The target is a pentapeptide repeat-containing protein from Chloroflexota, shown here as what may be a single domain.

Target sequence: MAEVTEKQVLQYFSEGIKLSGMDLTGLNLNRAVMSGADFSGCDLRGTNLRGANLSGCDLSDSKLSEANLRETNLRESDLSGSDISDAHLMEARLFAANLCDTDLTGSNMSGAFMTGGVRLDRSILVGVNMRGADMSGGLARNADFTVSFMRGINMSDADLSGSDLSGATINGSIFTRATMAAIKLRESVLDGSTLDEARLDGADLSKASLRRCSFVNASLQMAKLTGSSLNFSDFQEADLTLADFTKVDLRGAVLIGCNMLWTDFSDTEFDDDSTATSR

Starting minibinder, 65 residues: MTVEDIKKLVEEATKISDTQENLDALIEVHNALQASGLTDYELKPKIYTDEKGILRVTATLEEKQ

Co-folded model of the target and the binder:
Amino acid sequence: MAEVTEKQVLQYFSEGIKLSGMDLTGLNLNRAVMSGADFSGCDLRGTNLRGANLSGCDLSDSKLSEANLRETNLRESDLSGSDISDAHLMEARLFAANLCDTDLTGSNMSGAFMTGGVRLDRSILVGVNMRGADMSGGLARNADFTVSFMRGINMSDADLSGSDLSGATINGSIFTRATMAAIKLRESVLDGSTLDEARLDGADLSKASLRRCSFVNASLQMAKLTGSSLNFSDFQEADLTLADFTKVDLRGAVLIGCNMLWTDFSDTEFDDDSTATSR
Amino acid sequence: MTVEDIKKLVEEATKISDTQENLDALIEVHNALQASGLTDYELKPKIYTDEKGILRVTATLEEKQ
């Protein structure tokens, strides 16, 4: 139950009164212009903030579960430590936002604009919808993306080191030049994705579907790909040193120019056009 | 360079705690072996995950079959 009315919230903001710690649940702040406001520690569950201007706001340690943040301007905002579970963030503008240590479980972030060095380190994004989002250049280290929906996501130049994307659906996505050291992608679906120049050293891609992916110039040193489907994937010039390619389907794949020092291809399927191994 | 020299280099590389430096050192040992003329030998690495979840690389120098 909100402690104040929408009118009072806007009045407090206009007078420079901090809103921190307030109960703002269920309020309709649709399209409110409140850039720079202090919402830290607020209870905003179920609050309608669709299209609001919250750029530069302090939303740290707040409760935003089930909030409507569709198309909300959250550029440079601090959302760290917040509960944003089951929230509506479709096409939200999150340029340079701080989302470290957040719970985004079950949220809809489809089409979100997450550039400008957005930070998601240690966040929980289990089952999140990030279809078509742009997270290029973002930081999401040690984050939990398990069973998320990320078809068509742009993660070029992102740092995803240590994150868990197991069971995620990531078809047609871009990871060009991403840092993906020790990433977990077990049983995920990445068909048609581009991972050119990505660093996947020590990654676990076991049992993943990686059909028609590009790994041109990627580093997969010590990566585990056992049991994965790699049909028609392009590994041209990739570094596969000490990678586990056991029990893999490599029919139609291109391996020209790979470094295969100590790569294990036991029980792996090749066909007539699989490339010659480099020894 | 002798078989014992290569074995010593393997031991030194295996002690490196940083995983990437550990692997890079073993690759250097492999290159030294290739340059040595010891064509009857090969380096056989193995990966394991330690109790902290960190990848480590060991190796043995073995005669080719």
């Amino acid at each position: 139950m909100a402690e104040v009315t929408e009118k009072q919230v806007l009045q407090y903001f206009s007078e420079g009164i901090k809103l921190s710690g307030m109960d703002l649940t269920g309020l309709n702040l649709n399209r409110a212009v409140m850039s720079g406001a202090d919402f830290s520690g607020c209870d905003l569950r179920g609050t309608n903030l669709r299209g609001a201007n919250l750029s530069g706001c302090d939303l740290s340690d707040s409760k935003l579960s089930e909030a409507n943040l569709r198309e909300t301007n959250l550029r440079e905002s601090d959302l760290s430590g917040s509960d944003i579970s089951d929230a509506h963030l479709m096409e939200a503008r999150l340029f340079a936002a701080n989302l470290c240590d957040t719970d985004l479980t079950g949220s809809n972030m489809s089409g979100a604009f997450m550039t400008g060095g957005v930070r998601l380190d240690r966040s929980i994004l289990v089952g999140v919808n990030m279809r078509g989002a742009d997270m290029s250049g973002g930081l999401a280290r040690n984050a939990d993306f398990t069973v998320s929906f990320m078809r068509g996501i742009n993660m070029s130049d992102a740092d995803l080191s240590g994150s868990d994307l197991s069971g995620a659906t990531i078809n047609g996505s871009i990871f060009t030049r991403a840092t993906m050291a020790a990433i977990k992608l077990r049983e995920s679906v990445l068909d048609g994705s581009t991972l050119d120049e990505a660093r996947l050293d020590g990654a676990d891609l076991s049992k993943a579907s990686l059909r028609r992916c590009s790994f041109v110039n990627a580093s997969l040193q010590m990566a585990k790909l056992t049991g994965s489907s790699l049909n028609f994937s392009d590994f041209q010039e990739a570094d596969l040193t000490l990678a586990d390619f056991t029990k893999v389907d490599l029919r139609g794949a291109v391996l020209i120019g790979c470094n295969m020092l100590w790569t294990d291809f036991s029980d792996t399927e090749f066909d007539d056009d699989s490339t010659a191994t480099s020894r | 360079m002798t078989v014992e020299d290569i074995k010593k280099l393997v031991e030194e590389a295996t002690k490196i705690s940083d995983t990437q430096e550990n692997l890079d050192a073993l690759i250097e040992v492999h290159n030294a072996l290739q340059a040595s003329g010891l064509t009857d030998y090969e380096l056989k690495p193995k990966i394991y995950t330690d109790e902290k979840g960190i990848l480590r690389v060991t190796a043995t120098l073995e005669e080719k079959q």

The site lay in target loops, comprising Asp201, Gly202, Gln221, Met222, Lys224, Thr241, Leu242, Leu261 and Trp262. The binder faced it with its second helix and two strands. All structures and outcomes here came from computation, and no affinity was measured. Mutations always refer to the binder.

## Variant 1

Gln20Ser + Leu23Gln + Leu26Ala + Leu43Tyr altered the helix and first strand. Gln20 had hydrogen-bonded to target Gln221, Leu23 had rested against Gln221, Met222 and Thr241, and Leu26 had grazed Trp262. Leu43 had held that tryptophan through packing and a backbone hydrogen bond.

The predicted effect on affinity was severely detrimental, and no reliable placement emerged. Shortening a hydrogen-bonding side chain and removing leucine surface may have cost too much, though no single mutation could be blamed.

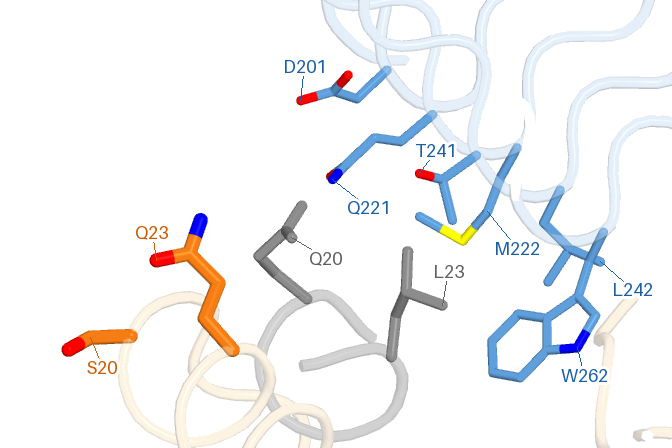
Leu23Gln and Gln20Ser, laid onto the earlier design's pose near target Gln221, Met222 and Thr241, with old side chains gray, new ones orange and target residues blue. In every panel, a dashed line is a polar contact in that particular model; only those that persist from model to model count as bonds in the text.

## Variant 2

Leu26Ile + Leu55His replaced the leucine skimming target Trp262 and a second-strand leucine lying against Gly202.

The pair was likely a setback. Ile26 packed against Trp262 and His55 still met Gly202, so the contacts did not explain the result. Isoleucine, branched close to the backbone, may have suited the helix less well.

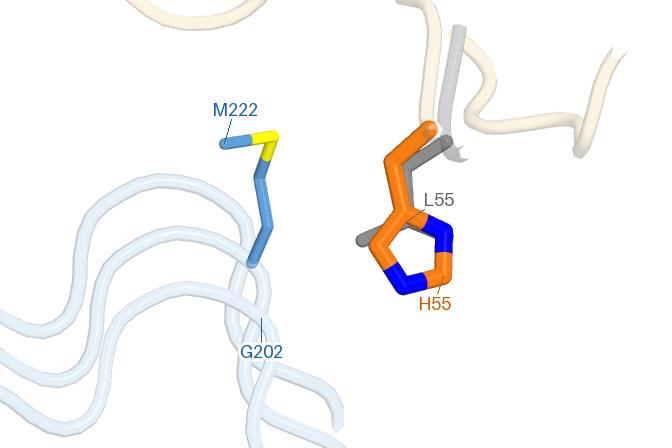
Leu55His beside target Gly202 and Met222.

## Variant 3

Pro45Ile + Ile47Met changed the first strand, where Pro45 had touched target Leu242 and Trp262, and Ile47 had touched Met222 and Leu242.

With these introduced, predicted affinity fell. Both replacements kept their partners, while binder Leu23 gained Trp262 and Leu55 lost Gly202. The altered shapes may have shifted how the binder sat.

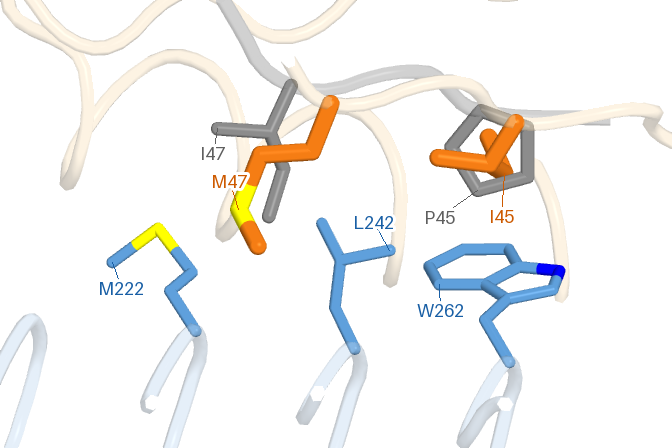
Pro45Ile and Ile47Met with target Met222, Leu242 and Trp262.

## Variant 4

Asp24Asn + Leu43Ile paired a helix position lacking steady target contact with the strand residue that packed and hydrogen-bonded against target Trp262.

The expected effect on affinity was beneficial, and this became the best design so far. Ile43 preserved both interactions, and Asn24 remained out of steady contact. The contact pattern therefore offered no explanation, although isoleucine's preference for strands, or the removal of a negative charge, could have helped.

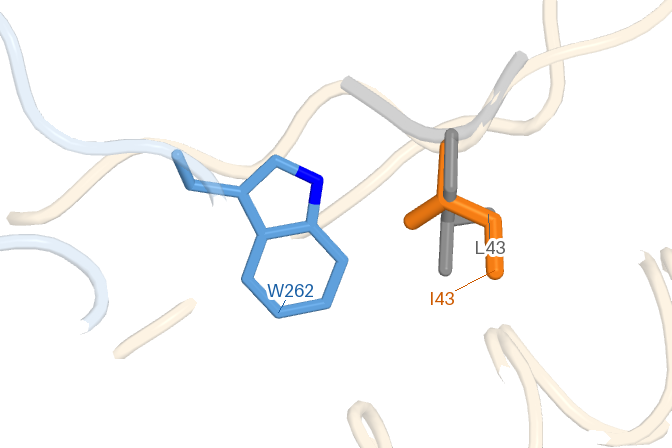
Leu43Ile next to target Trp262.

## Variant 5

His30Gly + Pro45Phe + Ile47Phe + Leu55Phe was built on variant 4. His30 had leaned on target Leu261 and Trp262, Pro45 on Leu242 and Trp262, Ile47 on Met222 and Leu242, and Leu55 on Gly202.

This was likely a major setback, leaving the binder's position uncertain. Glycine removed a contacting side chain and tends to loosen helices, while three new aromatic rings may have crowded the strands' binding face.

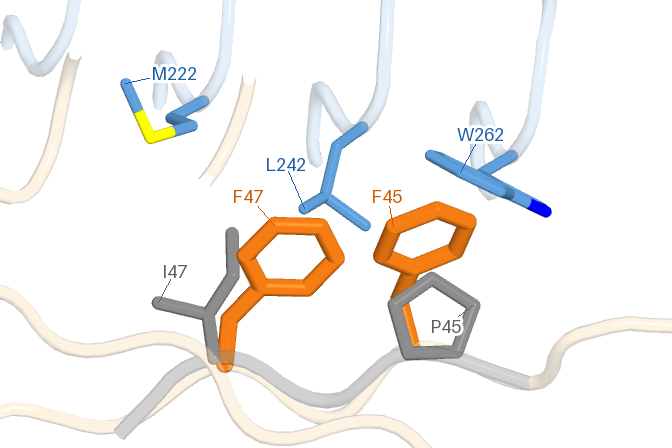
Pro45Phe and Ile47Phe, laid onto the earlier design's pose near target Met222, Leu242 and Trp262.

## Variant 6

Gln20Lys + Leu23Phe + Leu26Phe + Leu55Glu replaced the hydrogen-bond partner of target Gln221 and three leucines. Leu23 had met Gln221 and Met222, Leu26 had met Trp262, and Leu55 had met Gly202.

With these in place, predicted affinity dropped steeply, and the complex could not be modelled with confidence. Extra bulk on the helix and new charges near nonpolar surface were both plausible causes.

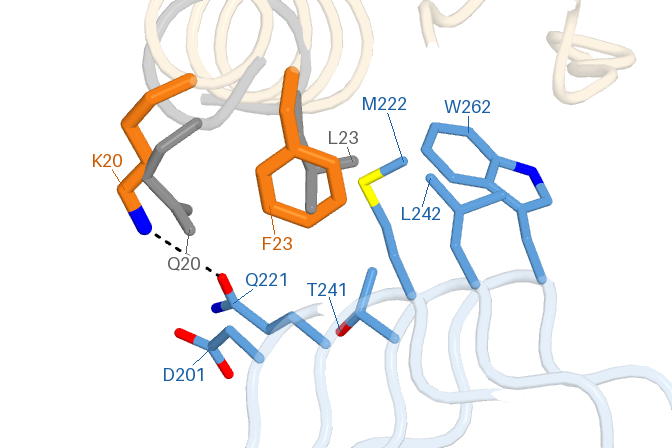
Leu23Phe and Gln20Lys near target Gln221, Met222 and Thr241.

## Variant 7

Leu23Tyr + Leu26Ala + Ile47Phe + Val57Trp exchanged four aliphatic residues. Leu23 had contacted target Gln221 and Met222, Leu26 had contacted Trp262, Ile47 had bridged Met222 and Leu242, and Val57 had rested on Leu242.

The computed effect on affinity was strongly detrimental, again without a dependable pose. Aromatic rings are hydrophobic but also broad and rigid, and the space around Met222 and Leu242 may not have accommodated them.

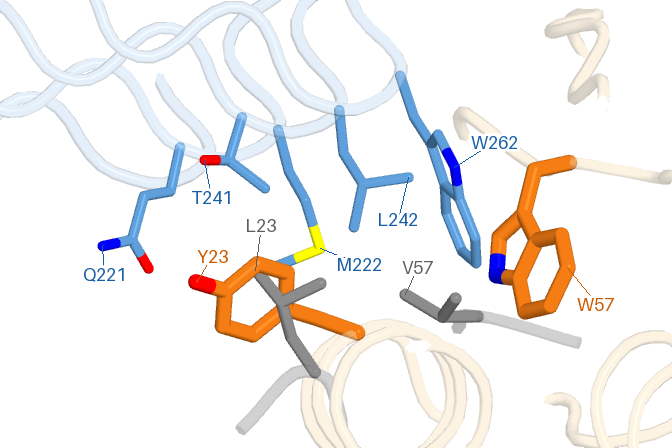
Leu23Tyr and Val57Trp with target Gln221, Met222, Leu242 and Trp262.

## Variant 8

Pro45Met + Ile47Val returned to the strand pair that shared target Leu242, with Pro45 also touching Trp262 and Ile47 also touching Met222.

The combination was likely a large step backward. Met45 retained proline's partners and binder Ile27 picked up Leu261 and Trp262, but Val47 no longer reached Met222. Valine, one carbon smaller than isoleucine, may have left a gap, and losing proline's backbone constraint may also have mattered.

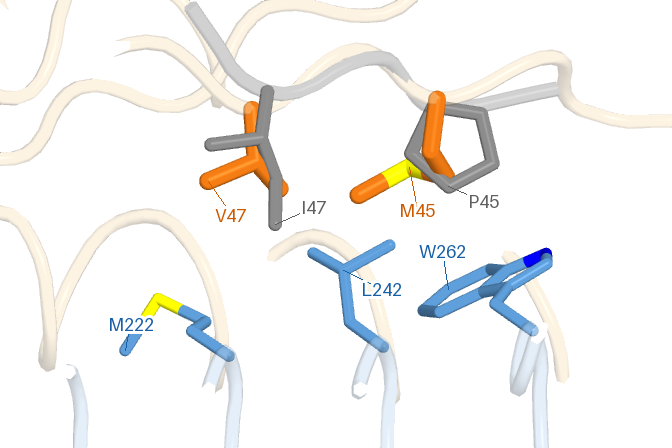
Pro45Met and Ile47Val beside target Met222, Leu242 and Trp262.

## Variant 9

Leu23Ser + Val57Met changed the leucine against target Gln221 and Met222 and the valine against Leu242.

Predicted affinity fell sharply, and no convincing arrangement of the two proteins was found. Serine offered little nonpolar surface to cover Met222, and methionine may have been too long at position 57. Taken with the glutamine, phenylalanine and tyrosine variants, this suggested that position 23 needed leucine's size and hydrophobicity, although none tested it alone.

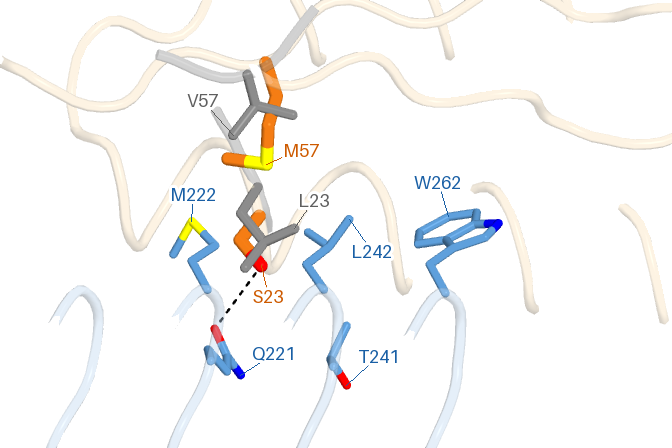
Leu23Ser and Val57Met near target Gln221, Met222 and Leu242.

## Variant 10

Gln20Leu + Ile47Met replaced the glutamine hydrogen-bonded to target Gln221 and the isoleucine spanning Met222 and Leu242.

The expected effect on affinity was highly unfavorable. Leu20 only brushed Arg199, Gln221 and Met222. Met47 kept isoleucine's partners, and binder Leu55 moved from Gly202 to Met222. Leucine's side chain cannot hydrogen-bond, which probably contributed, but Met47 had also appeared in the unsuccessful variant 3.

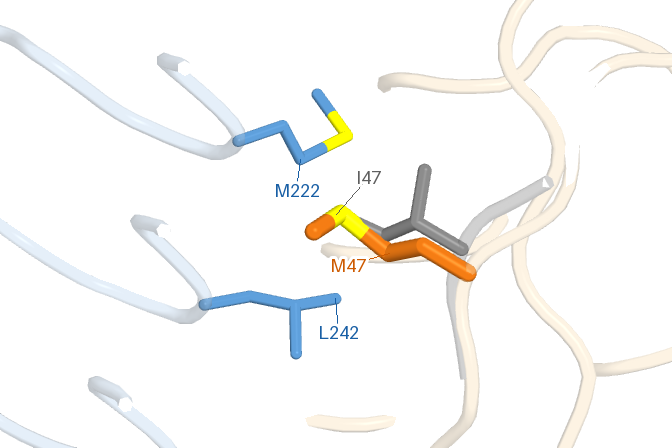
Ile47Met with target Met222 and Leu242.

## Variant 11

Asn22Met + Ile47Leu + Thr49Asp + Val57Ile included two residues, Asn22 and Thr49, with no steady target contact. Ile47 had packed against target Met222 and Leu242, and Val57 against Leu242.

This set was likely an improvement, and it replaced variant 4 as the best design so far. Asp49 formed a salt bridge with target Lys224, Leu47 and Ile57 kept the earlier contacts, and Met22 made no lasting contact. Elsewhere in the binder, Leu23 gained Leu242, Ile27 gained Trp262, and Leu55 loosened from Gly202. A complementary charge together with modest reshaping of the nonpolar face plausibly explained the gain, but the contributions could not be separated.

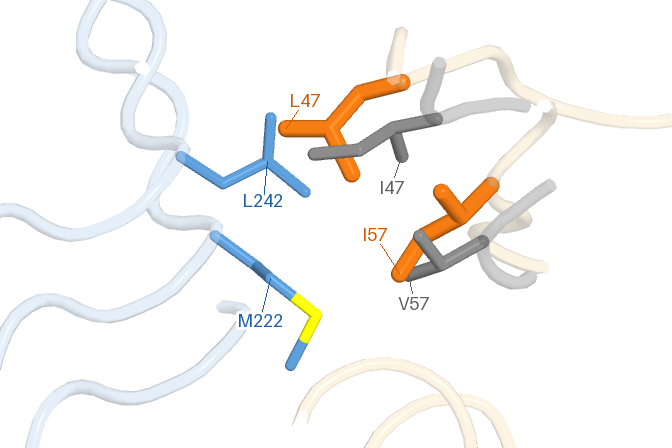
Ile47Leu and Val57Ile against target Met222 and Leu242.

## Variant 12

Thr19Phe + Pro45Met was built on variant 11. Thr19 had only just reached target Met222, while Pro45 had sat against Leu242 and Trp262.

With the pair introduced, predicted affinity plunged, and the binder had no well-defined pose. Phenylalanine may have been too large at position 19. Every variant replacing Pro45 had also fared worse, hinting that its compact ring suited this spot.

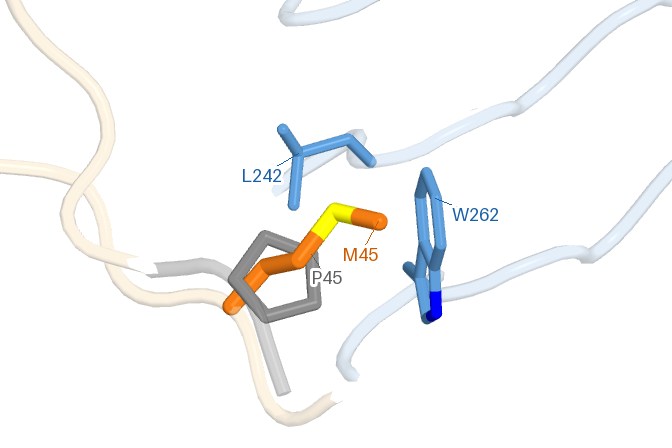
Pro45Met, laid onto the earlier design's pose beside target Leu242 and Trp262.

## Variant 13

Leu26Phe + Leu55Asn changed the leucine packed on target Trp262 and the one now lightly touching Gly202 and Met222.

The modelled effect on affinity was detrimental. Phe26 still met Trp262, whereas Asn55 merely grazed Lys224. The ring may have fitted less well, or Leu55 may have supported the binder's own packing in a way its slight target contacts did not reveal.

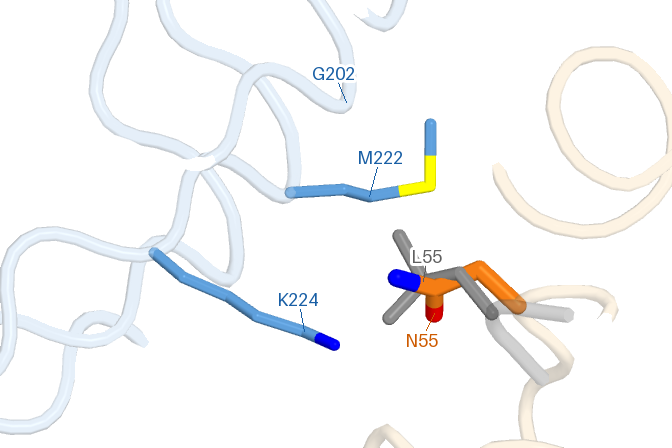
Leu55Asn near target Gly202, Met222 and Lys224.

## Variant 14

Asp49Phe + Leu55Phe replaced the salt-bridge partner of target Lys224 and the leucine skirting Gly202 and Met222.

This was likely a serious setback. Phe55 packed against Met222, but Phe49 scarcely reached Lys224 and could not pair with its charge. The result fitted an important role for the salt bridge, though Phe55 may itself have been unfavorable.

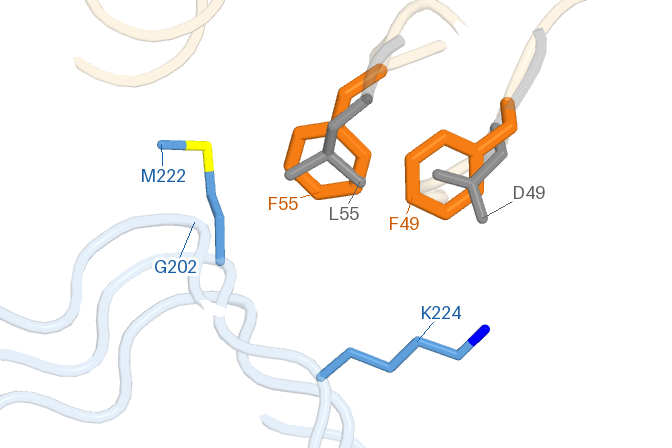
Leu55Phe and Asp49Phe with target Gly202, Met222 and Lys224.

## What the predictions favored

The best design overall was variant 11, carrying Asn22Met + Asp24Asn + Leu43Ile + Ile47Leu + Thr49Asp + Val57Ile. Its interface was modelled confidently, and it was predicted to bind far better than the starting design.

Final sequence: MTVEDIKKLVEEATKISDTQEMLNALIEVHNALQASGLTDYEIKPKLYDDEKGILRITATLEEKQ

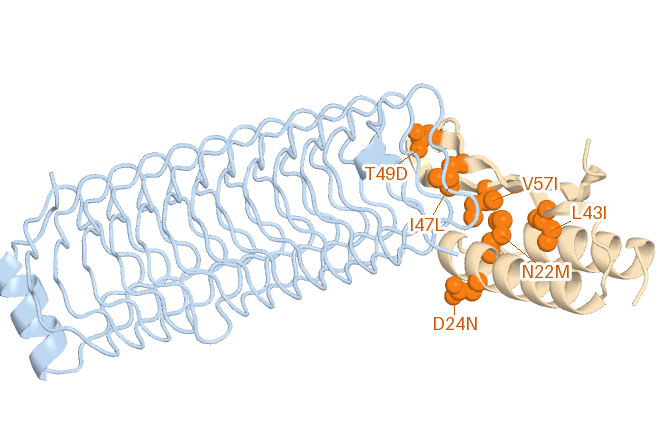
The whole final complex, with the target pale blue, the binder pale orange and side chains differing from the start as orange spheres.

The predictions favored medium-sized aliphatic side chains over target Met222 and Leu242, supplied by binder Leu23, Leu47 and Ile57, with compact Pro45 spanning Leu242 and Trp262. That tryptophan was further surrounded by Leu23, Leu26, Ile27, His30 and Ile43, the last adding a backbone hydrogen bond. Polar target residues were best met by matching partners: a glutamine at binder position 20 for Gln221, and an aspartate at 49 for Lys224.

The predictions disfavored variants that added aromatic bulk to this face, shortened its packing residues, made its leucines polar, replaced Pro45 or gave up either polar pairing. Because mutations always came in groups, these preferences remained inferences about each position.